Mutating a minibinder against a PrcB family protein

The target was a bacterial protease complex subunit PrcB family protein, possibly one domain of it.

Target sequence: MKAGHILALCVISGAAGAQIAGQSPWKAIQYRNVAQGNQSRIQEARTDIITNAQQWQQLYSQMAGDPKPGFTPAPVLADFNRQDLIVVHTGKKFTSGHGVYISMIRQERATEVAVDVVISQPTANSQVQRLTNSPYVVTVVEKQRVPYTFRSTFAYTTTTYPGGNPGHGQCRCTCGGCCCRSNSGFNPGKQNNSAMGGEICPPIQQTRSGGE

Starting binder sequence: NDDDDDDNLLSILVITKDGEKYPYMAPLSKIKKAVKILKKKYKNIKKITIDSSSIEDFNKLIQIMP

Modelled complex:
């Protein structure tokens, strides 16, 4: 009995390359990236599963750099009776051109939900500003009955800057920081996640480079 | 001082600009060094995908990656 199953699995594995149908009986979990930016006072890499409004307020207060929890009311981004937030921070970066977003949430097994996170980085050929920032994404998802697992994709894509046209970037940057909107990976049509307020920029940036 | 039970191997997938895929495994404690070696071995990397099974490992991974 055991030898027969091993042989069948080996054959299936050998054919399992990029096969879509029949090889991975997974289902897509609906989610929305409801906020993104790079001006958070949270400077460490961290991922937070936020299941209620109190947790969201506490995390948002840290992102805003408030002197007391709740000083700046957190925006309403989820119905926590039915939904959670997944919030991913990459940690401190020293240039513009970094980003983070969730590209897929799926269930391949009954025991876990997989979250695909893309962390984009500029290449040496990119034109970037030297500034301290902390890229983040806030994603809303329906509550799951099983834990999450995470897959990191570190993307090293050369950003081409056509000559002389400063308006081609995905970021609006000033001396004090950038407010960036990701153009990559999402279909802006029916899956447009801007319905909850679109791009959210972090609180006022300090101009003193002291952000480092 | 725990040597992290070297059994916690993370799956690494190097994807080159021409679409070739090269699988590797390394423990979290050696991921930074492994990725550094892979970046020297492959000059045309498009992306590197690394699986983790817990949020704690995911956070550590994001923090230590260059």
């Amino acid at each position: 009995m055991k030898a027969g199953h091993i042989l069948a699995l080996c054959v299936i594995s050998g054919a399992a390359g990029a096969q879509i149908a029949g090889q991975s009986p997974w289902k897509a979990i609906q989610y929305r990236n409801v906020a993104q930016g790079n001006q958070s006072r949270i400077q460490e890499a961290r991922t937070d599963i936020i299941t209620n409004a109190q947790q969201w307020q506490q995390l948002y207060s840290q992102m805003a750099g408030d002197p007391k929890p709740g000083f700046t009311p957190a925006p309403v981004l989820a119905d926590f009776n039915r939904q959670d937030l997944i919030v991913v921070h990459t940690g401190k970066k020293f240039t513009s051109g970094h980003g983070v977003y969730i590209s897929m949430i799926r269930q391949e097994r009954a025991t876990e939900v997989a979250v695909d996170v893309v962390i984009s980085q500029p290449t040496a050929n990119s034109q970037v500003q030297r500034l301290t920032n902390s890229p983040y994404v806030v994603t809303v998802v329906e509550k799951q009955r099983v834990p999450y697992t995470f897959r990191s994709t570190f993307a090293y894509t050369t950003t081409t800057y056509p000559g002389g046209n400063p308006g081609h970037g995905q970021c609006r940057c000033t001396c004090g920081g950038c407010c960036c909107r990701s153009n990559s990976g999402f279909n802006p049509g029916k899956q447009n996640n801007s319905a909850m307020g679109g791009e959210i920029c972090p609180p006022i940036q300090q101009t003193r480079s002291g952000g480092e | 001082n725990d040597d992290d039970d070297d059994d916690n191997l993370l799956s690494i997938l190097v994807i080159t600009k021409d679409g070739e895929k090269y699988p590797y495994m390394a423990p979290l404690s050696k991921i930074k060094k492994a990725v550094k070696i892979l970046k020297k071995k492959y000059k045309n990397i498009k992306k590197i995908t690394i699986d983790s099974s817990s949020i704690e490992d995911f956070n550590k991974l994001i923090q230590i990656m260059p």

None of these binders was made or assayed; structures and binding effects alike were predicted by computation.

Step 1 introduced K39W, I48Q and T49Q into the starting binder, the first parent, and predicted binding was much weaker. In the parent, K39 on helix 1 and I48 on strand 3 lay against target Y156. I48 also paired its backbone with target F154, while T49 contacted target R151 and hydrogen-bonded to T153. The variant could not be placed reliably on the target. A polar glutamine may have suited the aromatic Y156 poorly, but the three effects could not be separated.

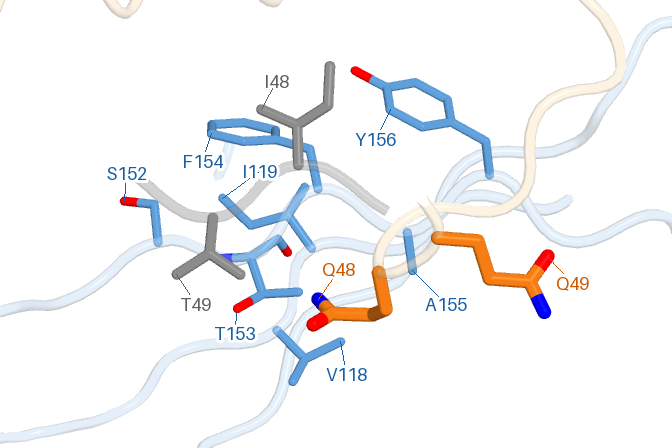
T49Q and I48Q overlaid on the parent's pose near target T153, F154 and Y156, with old side chains gray, new ones orange and target residues blue. Dashes in these pictures mark polar contacts in a single prediction; the discussion ignores those that don't recur across predictions.

Step 2, S52E, was predicted to be strongly deleterious. Binder S52, in the loop after strand 3, had hydrogen-bonded to the backbone of target F150 through both its backbone and its hydroxyl. With glutamate, no dependable binding mode emerged. The longer, charged side chain probably could not replace serine as a short-reach hydrogen-bond donor.

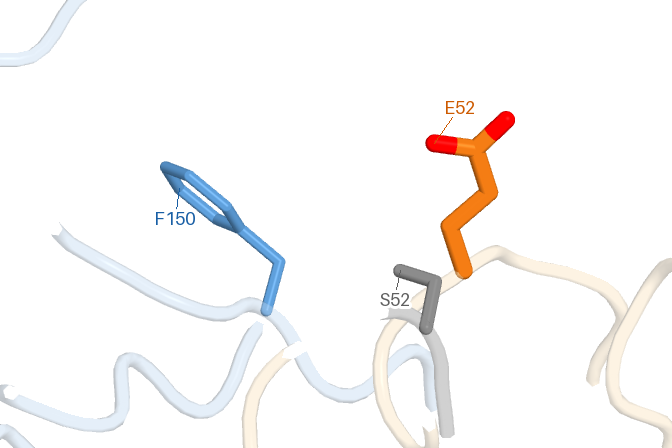
S52E overlaid on the parent's pose beside target F150.

Step 3 made F58S in helix 2, and the modelled interaction got much weaker. The binder's phenyl ring had rested on target T47, V88, V117, F150 and S152, and without it the docking became uncertain. A small polar serine presumably left this largely nonpolar patch uncovered.

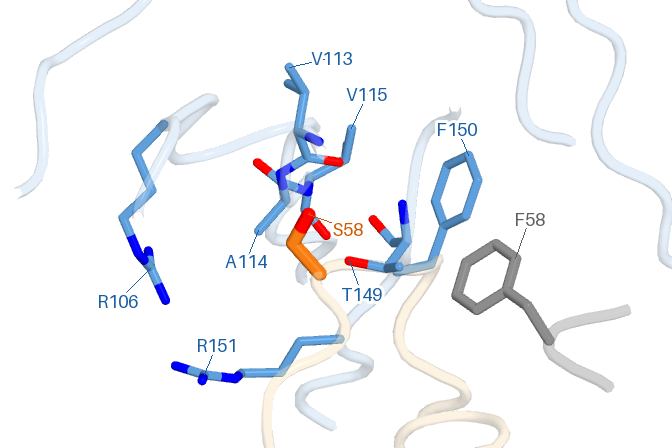
F58S overlaid on the parent's pose, with target residues including T149, F150 and R151.

Step 4 combined I50H, S52Y and Q63W, giving a design far less likely to bind, by the model. Binder I50 on strand 3 had paired its backbone with target S152, S52 had bonded to target F150, and Q63 on helix 2 had leaned on target A45. No convincing complex formed. Three bulky rings may have crowded the interface, though none could be blamed individually.

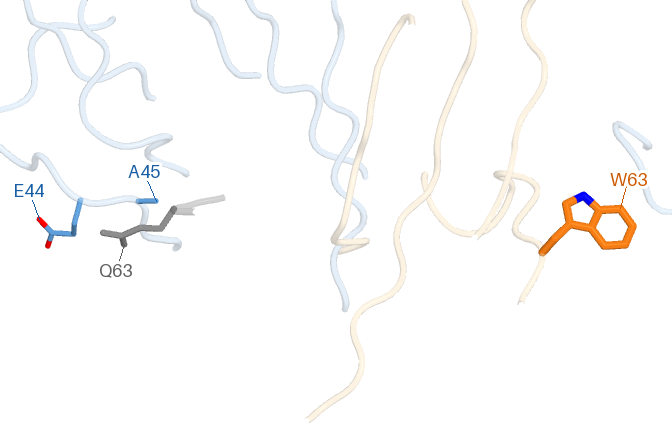
Q63W overlaid on the parent's pose near target E44 and A45.

Step 5, still on the starting binder, made M25Q, S53L and I55K, and predicted binding was much stronger. Binder loop residue S53 had only grazed target Y148 and T149, whereas L53 took over from S52 the backbone-to-backbone hydrogen bond with target F150. On helix 2, K55 kept the contacts of I55 with target T47 and F150, as lysine's long hydrocarbon stem allows, but lost that with I49. Position 25, on strand 2, went from no lasting contact to brushing target H5. A better-seated loop was a plausible cause, although no mutation was isolated. This variant became the parent.

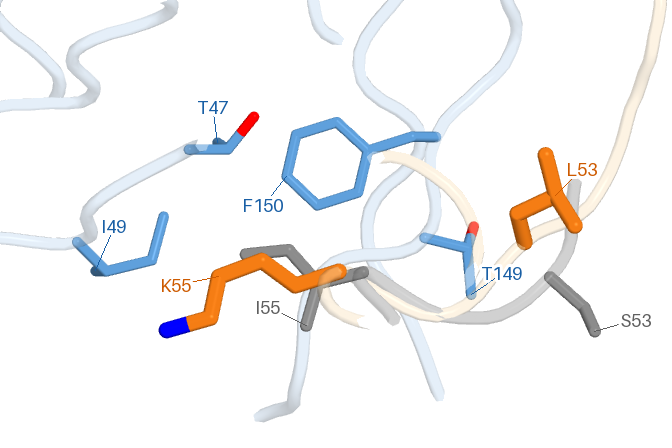
I55K and S53L with target T47, I49, T149 and F150.

Step 6, E20D, was predicted to be neutral. This position on binder strand 2 made no persistent target contact with either acidic side chain, so shortening it probably mattered little. The parent was retained.

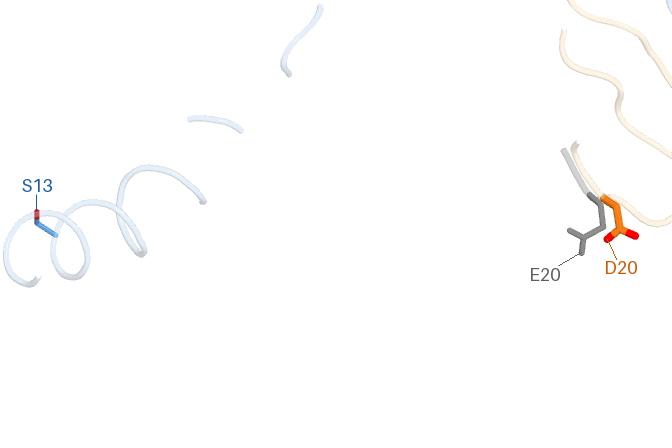
E20D with target S13.

In step 7, L53R made the modelled interaction much weaker. Binder R53 lost the backbone bond to target F150 and only skimmed T149. The binder shifted, with S52 recovering the F150 bond and I50 meeting target F154. This suggested that the side chain at position 53 influenced how the loop sat, and that leucine supported a better arrangement than long, charged arginine.

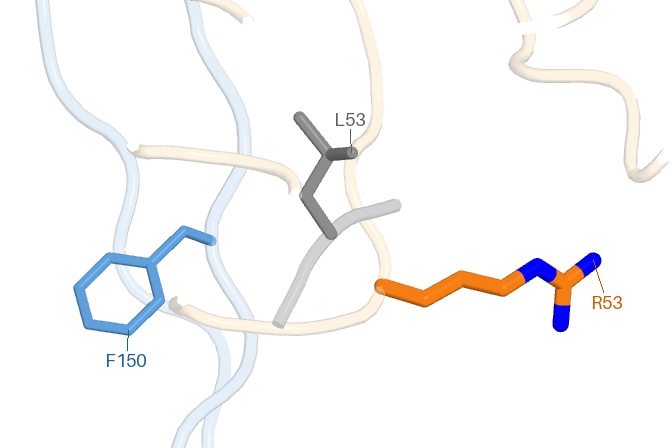
L53R beside target F150.

Step 8, I50Y, was predicted to be deleterious. The tyrosine kept the backbone bond to target S152 and added a contact with target F154, but binder I48 no longer rested against target Y156, nor binder D51 against target R151. Accommodating the ring may have disturbed its neighbors on either side.

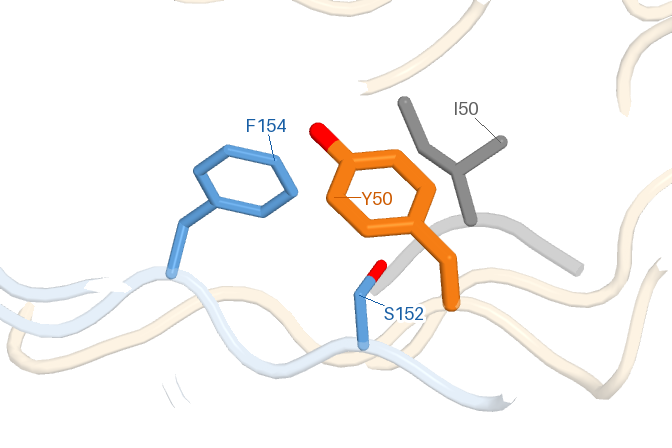
I50Y with target S152 and F154.

Step 9 brought together K46F, I48V and F58Y, and predicted binding was far weaker. On strand 3, the parent's K46 and I48 had made backbone bonds to target Y156 and F154, respectively, while F58 covered the patch around target V117 and F150. The variant found no reliable placement. Burying a tyrosine hydroxyl there may have been costly, but the strand mutations could also have been responsible.

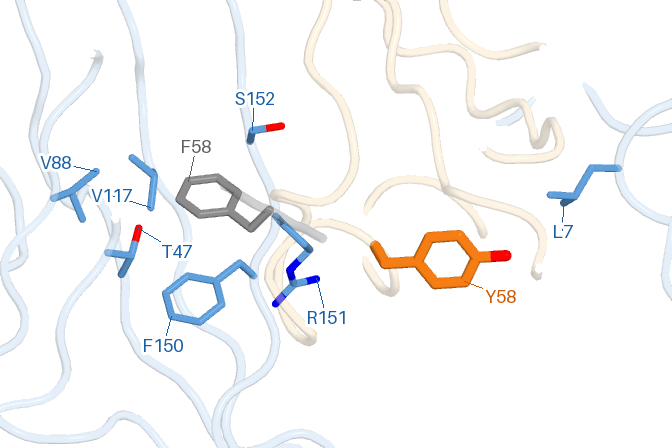
F58Y overlaid on the parent's pose, with target residues including T47, V88, V117 and F150.

Step 10, K21N, left predicted binding about the same and was not carried forward. Neither side chain at this strand 2 position engaged the target steadily. Elsewhere, binder I50 gained a contact with target F154 and binder D51 lost its packing against target R151, with no evident net effect.

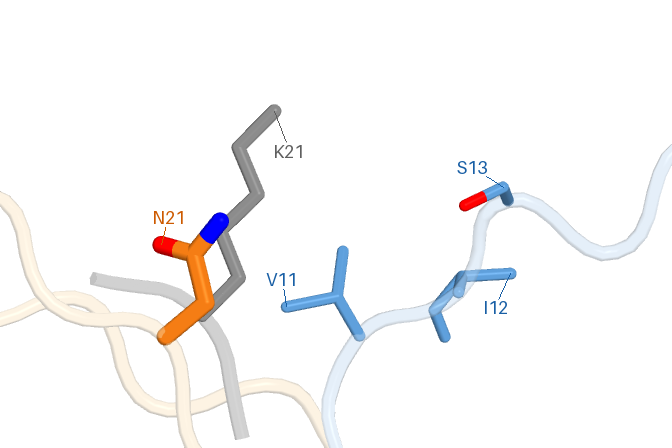
K21N with target V11, I12 and S13.

Step 11 made K21M, V35I and F58N, which together were predicted to be strongly deleterious. Of the three binder residues, only F58 had been in steady contact with the target; K21 and helix 1 residue V35 had not. The variant's position on the target was uncertain. Loss of the ring was the likeliest cause, given F58S, although this step did not isolate it.

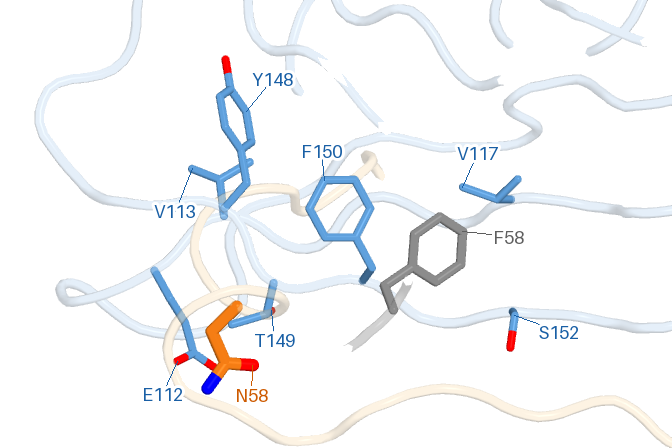
F58N overlaid on the parent's pose, with target residues including V117, F150 and S152.

With I50V in step 12, the modelled interaction got stronger. Binder V50 kept the backbone bond to target S152, while packing was lost between binder D51 and target R151 and between binder F58 and target T47. These contacts did not explain the gain. Valine favors strands, as isoleucine does, and its smaller size may have eased the fit, consistent with the opposite result for tyrosine. This variant became the parent.

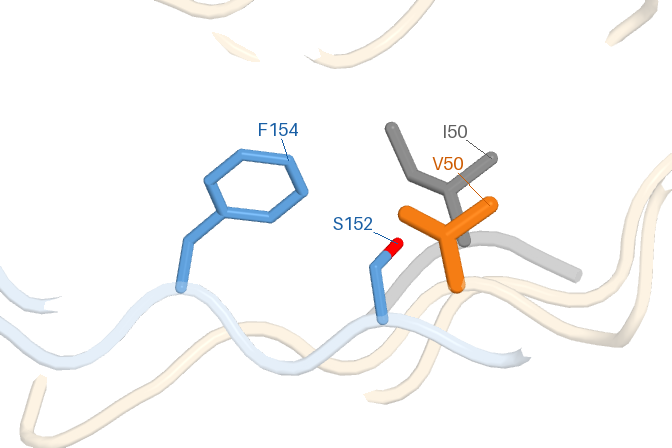
I50V with target S152 and F154.

Step 13 introduced I48L, S52R and Q63S, and the design was much less likely to bind, by the model. Binder L48 kept the backbone bond to target F154 but lost contact with Y156. S63 hardly reached target A45, which Q63 had both leaned on and hydrogen-bonded to. Where S52 had lightly touched target T149, F150 and R151, R52 put a positive charge near target R109, and the binder moved. Repulsion and lost contacts may both have contributed.

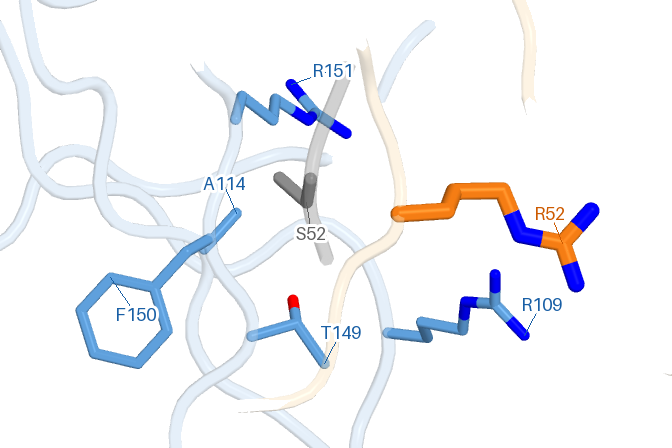
S52R with target R109, A114, T149, F150 and R151.

Step 14 combined D3I, S11D and S52R, and predicted binding was much weaker. Binder positions 3, in the N-terminal loop, and 11, on strand 1, had no stable target contact before or after. R52 gained a salt bridge to target E112 and a backbone bond to F150, but lay against the like-charged R109. Binder D51 also gained a salt bridge to target R151, and binder L53 packed against target F150. Added contacts thus did not guarantee a better design. Repulsion may have outweighed them, or aspartate may have destabilized strand 1.

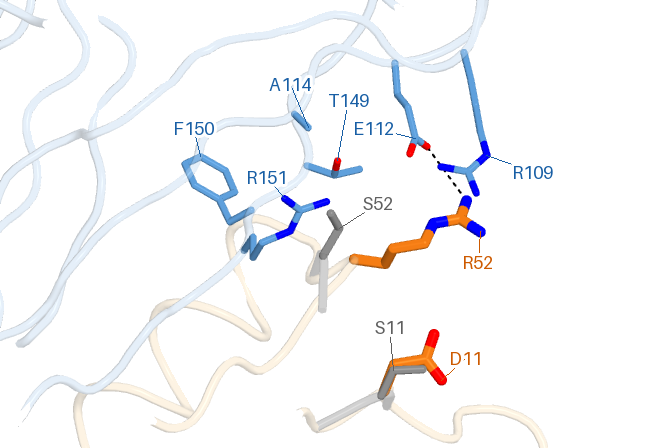
S52R and S11D, with target residues including R109, E112, F150 and R151.

In step 15, D3I, K17Q and S52R made the modelled interaction far weaker. Binder loop positions 3 and 17 lacked consistent target contacts in either design. The binder changed position, and R52 lost even the light contacts of serine. Arginine 52 was the shared suspect in steps 13 to 15, but it was never tried alone.

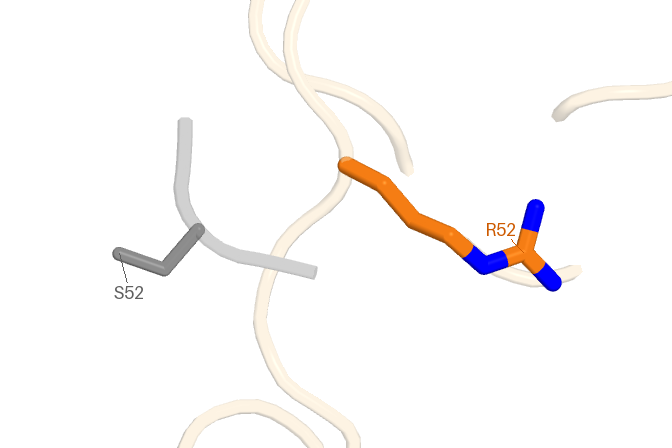
S52R with the parent laid onto the variant's pose and no target residue near enough to draw.

The best design overall came from step 12 and carried M25Q, I50V, S53L and I55K. Its predicted binding was much stronger than that of the starting binder, and its interface was modelled with confidence.

Final binder sequence: NDDDDDDNLLSILVITKDGEKYPYQAPLSKIKKAVKILKKKYKNIKKITVDSLSKEDFNKLIQIMP

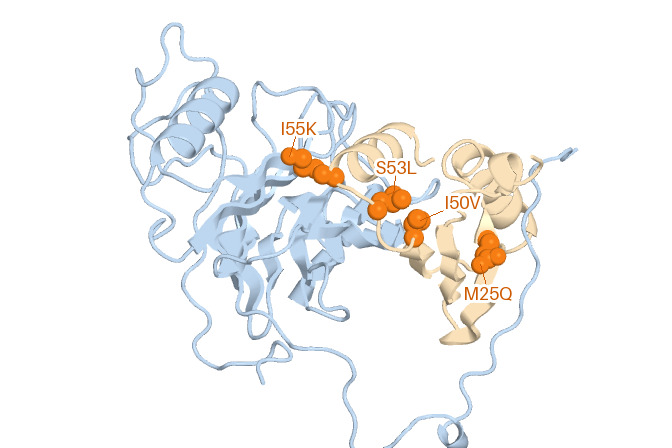
The final complex, with the target pale blue, the binder pale orange and side chains that differ from the start shown as orange spheres.

Against this target, the predictions favored a binder that paired a strand and its following loop with a target strand, through backbone bonds from binder K46, I48, V50 and L53 to target Y156, F154, S152 and F150, respectively. Side chains mattered even here: compact valine was preferred to isoleucine or tyrosine at position 50, and leucine to arginine at 53. Small serine remained the safest choice at 52, and binder K39, I45 and I48 supplied hydrocarbon surface against target Y156.

The predictions also favored phenylalanine at position 58 of helix 2, over target V117, F150 and S152. Around it, the best design had K55 against target T47 and F150, polar N59 and Q63 hydrogen-bonded to target T47 and A45, nonpolar I62 against target A45, T90 and I119, and L61 and M65 against target F154, though none of these was varied alone. The mutations most clearly disfavored were serine at 58, glutamate at 52, arginine at 53 and tyrosine at 50. Other replacements at 48, 52 and 58, notably an arginine at 52 near target R109, were suspect from combinations only, while the single mutations at 20 and 21 offered no predicted gain.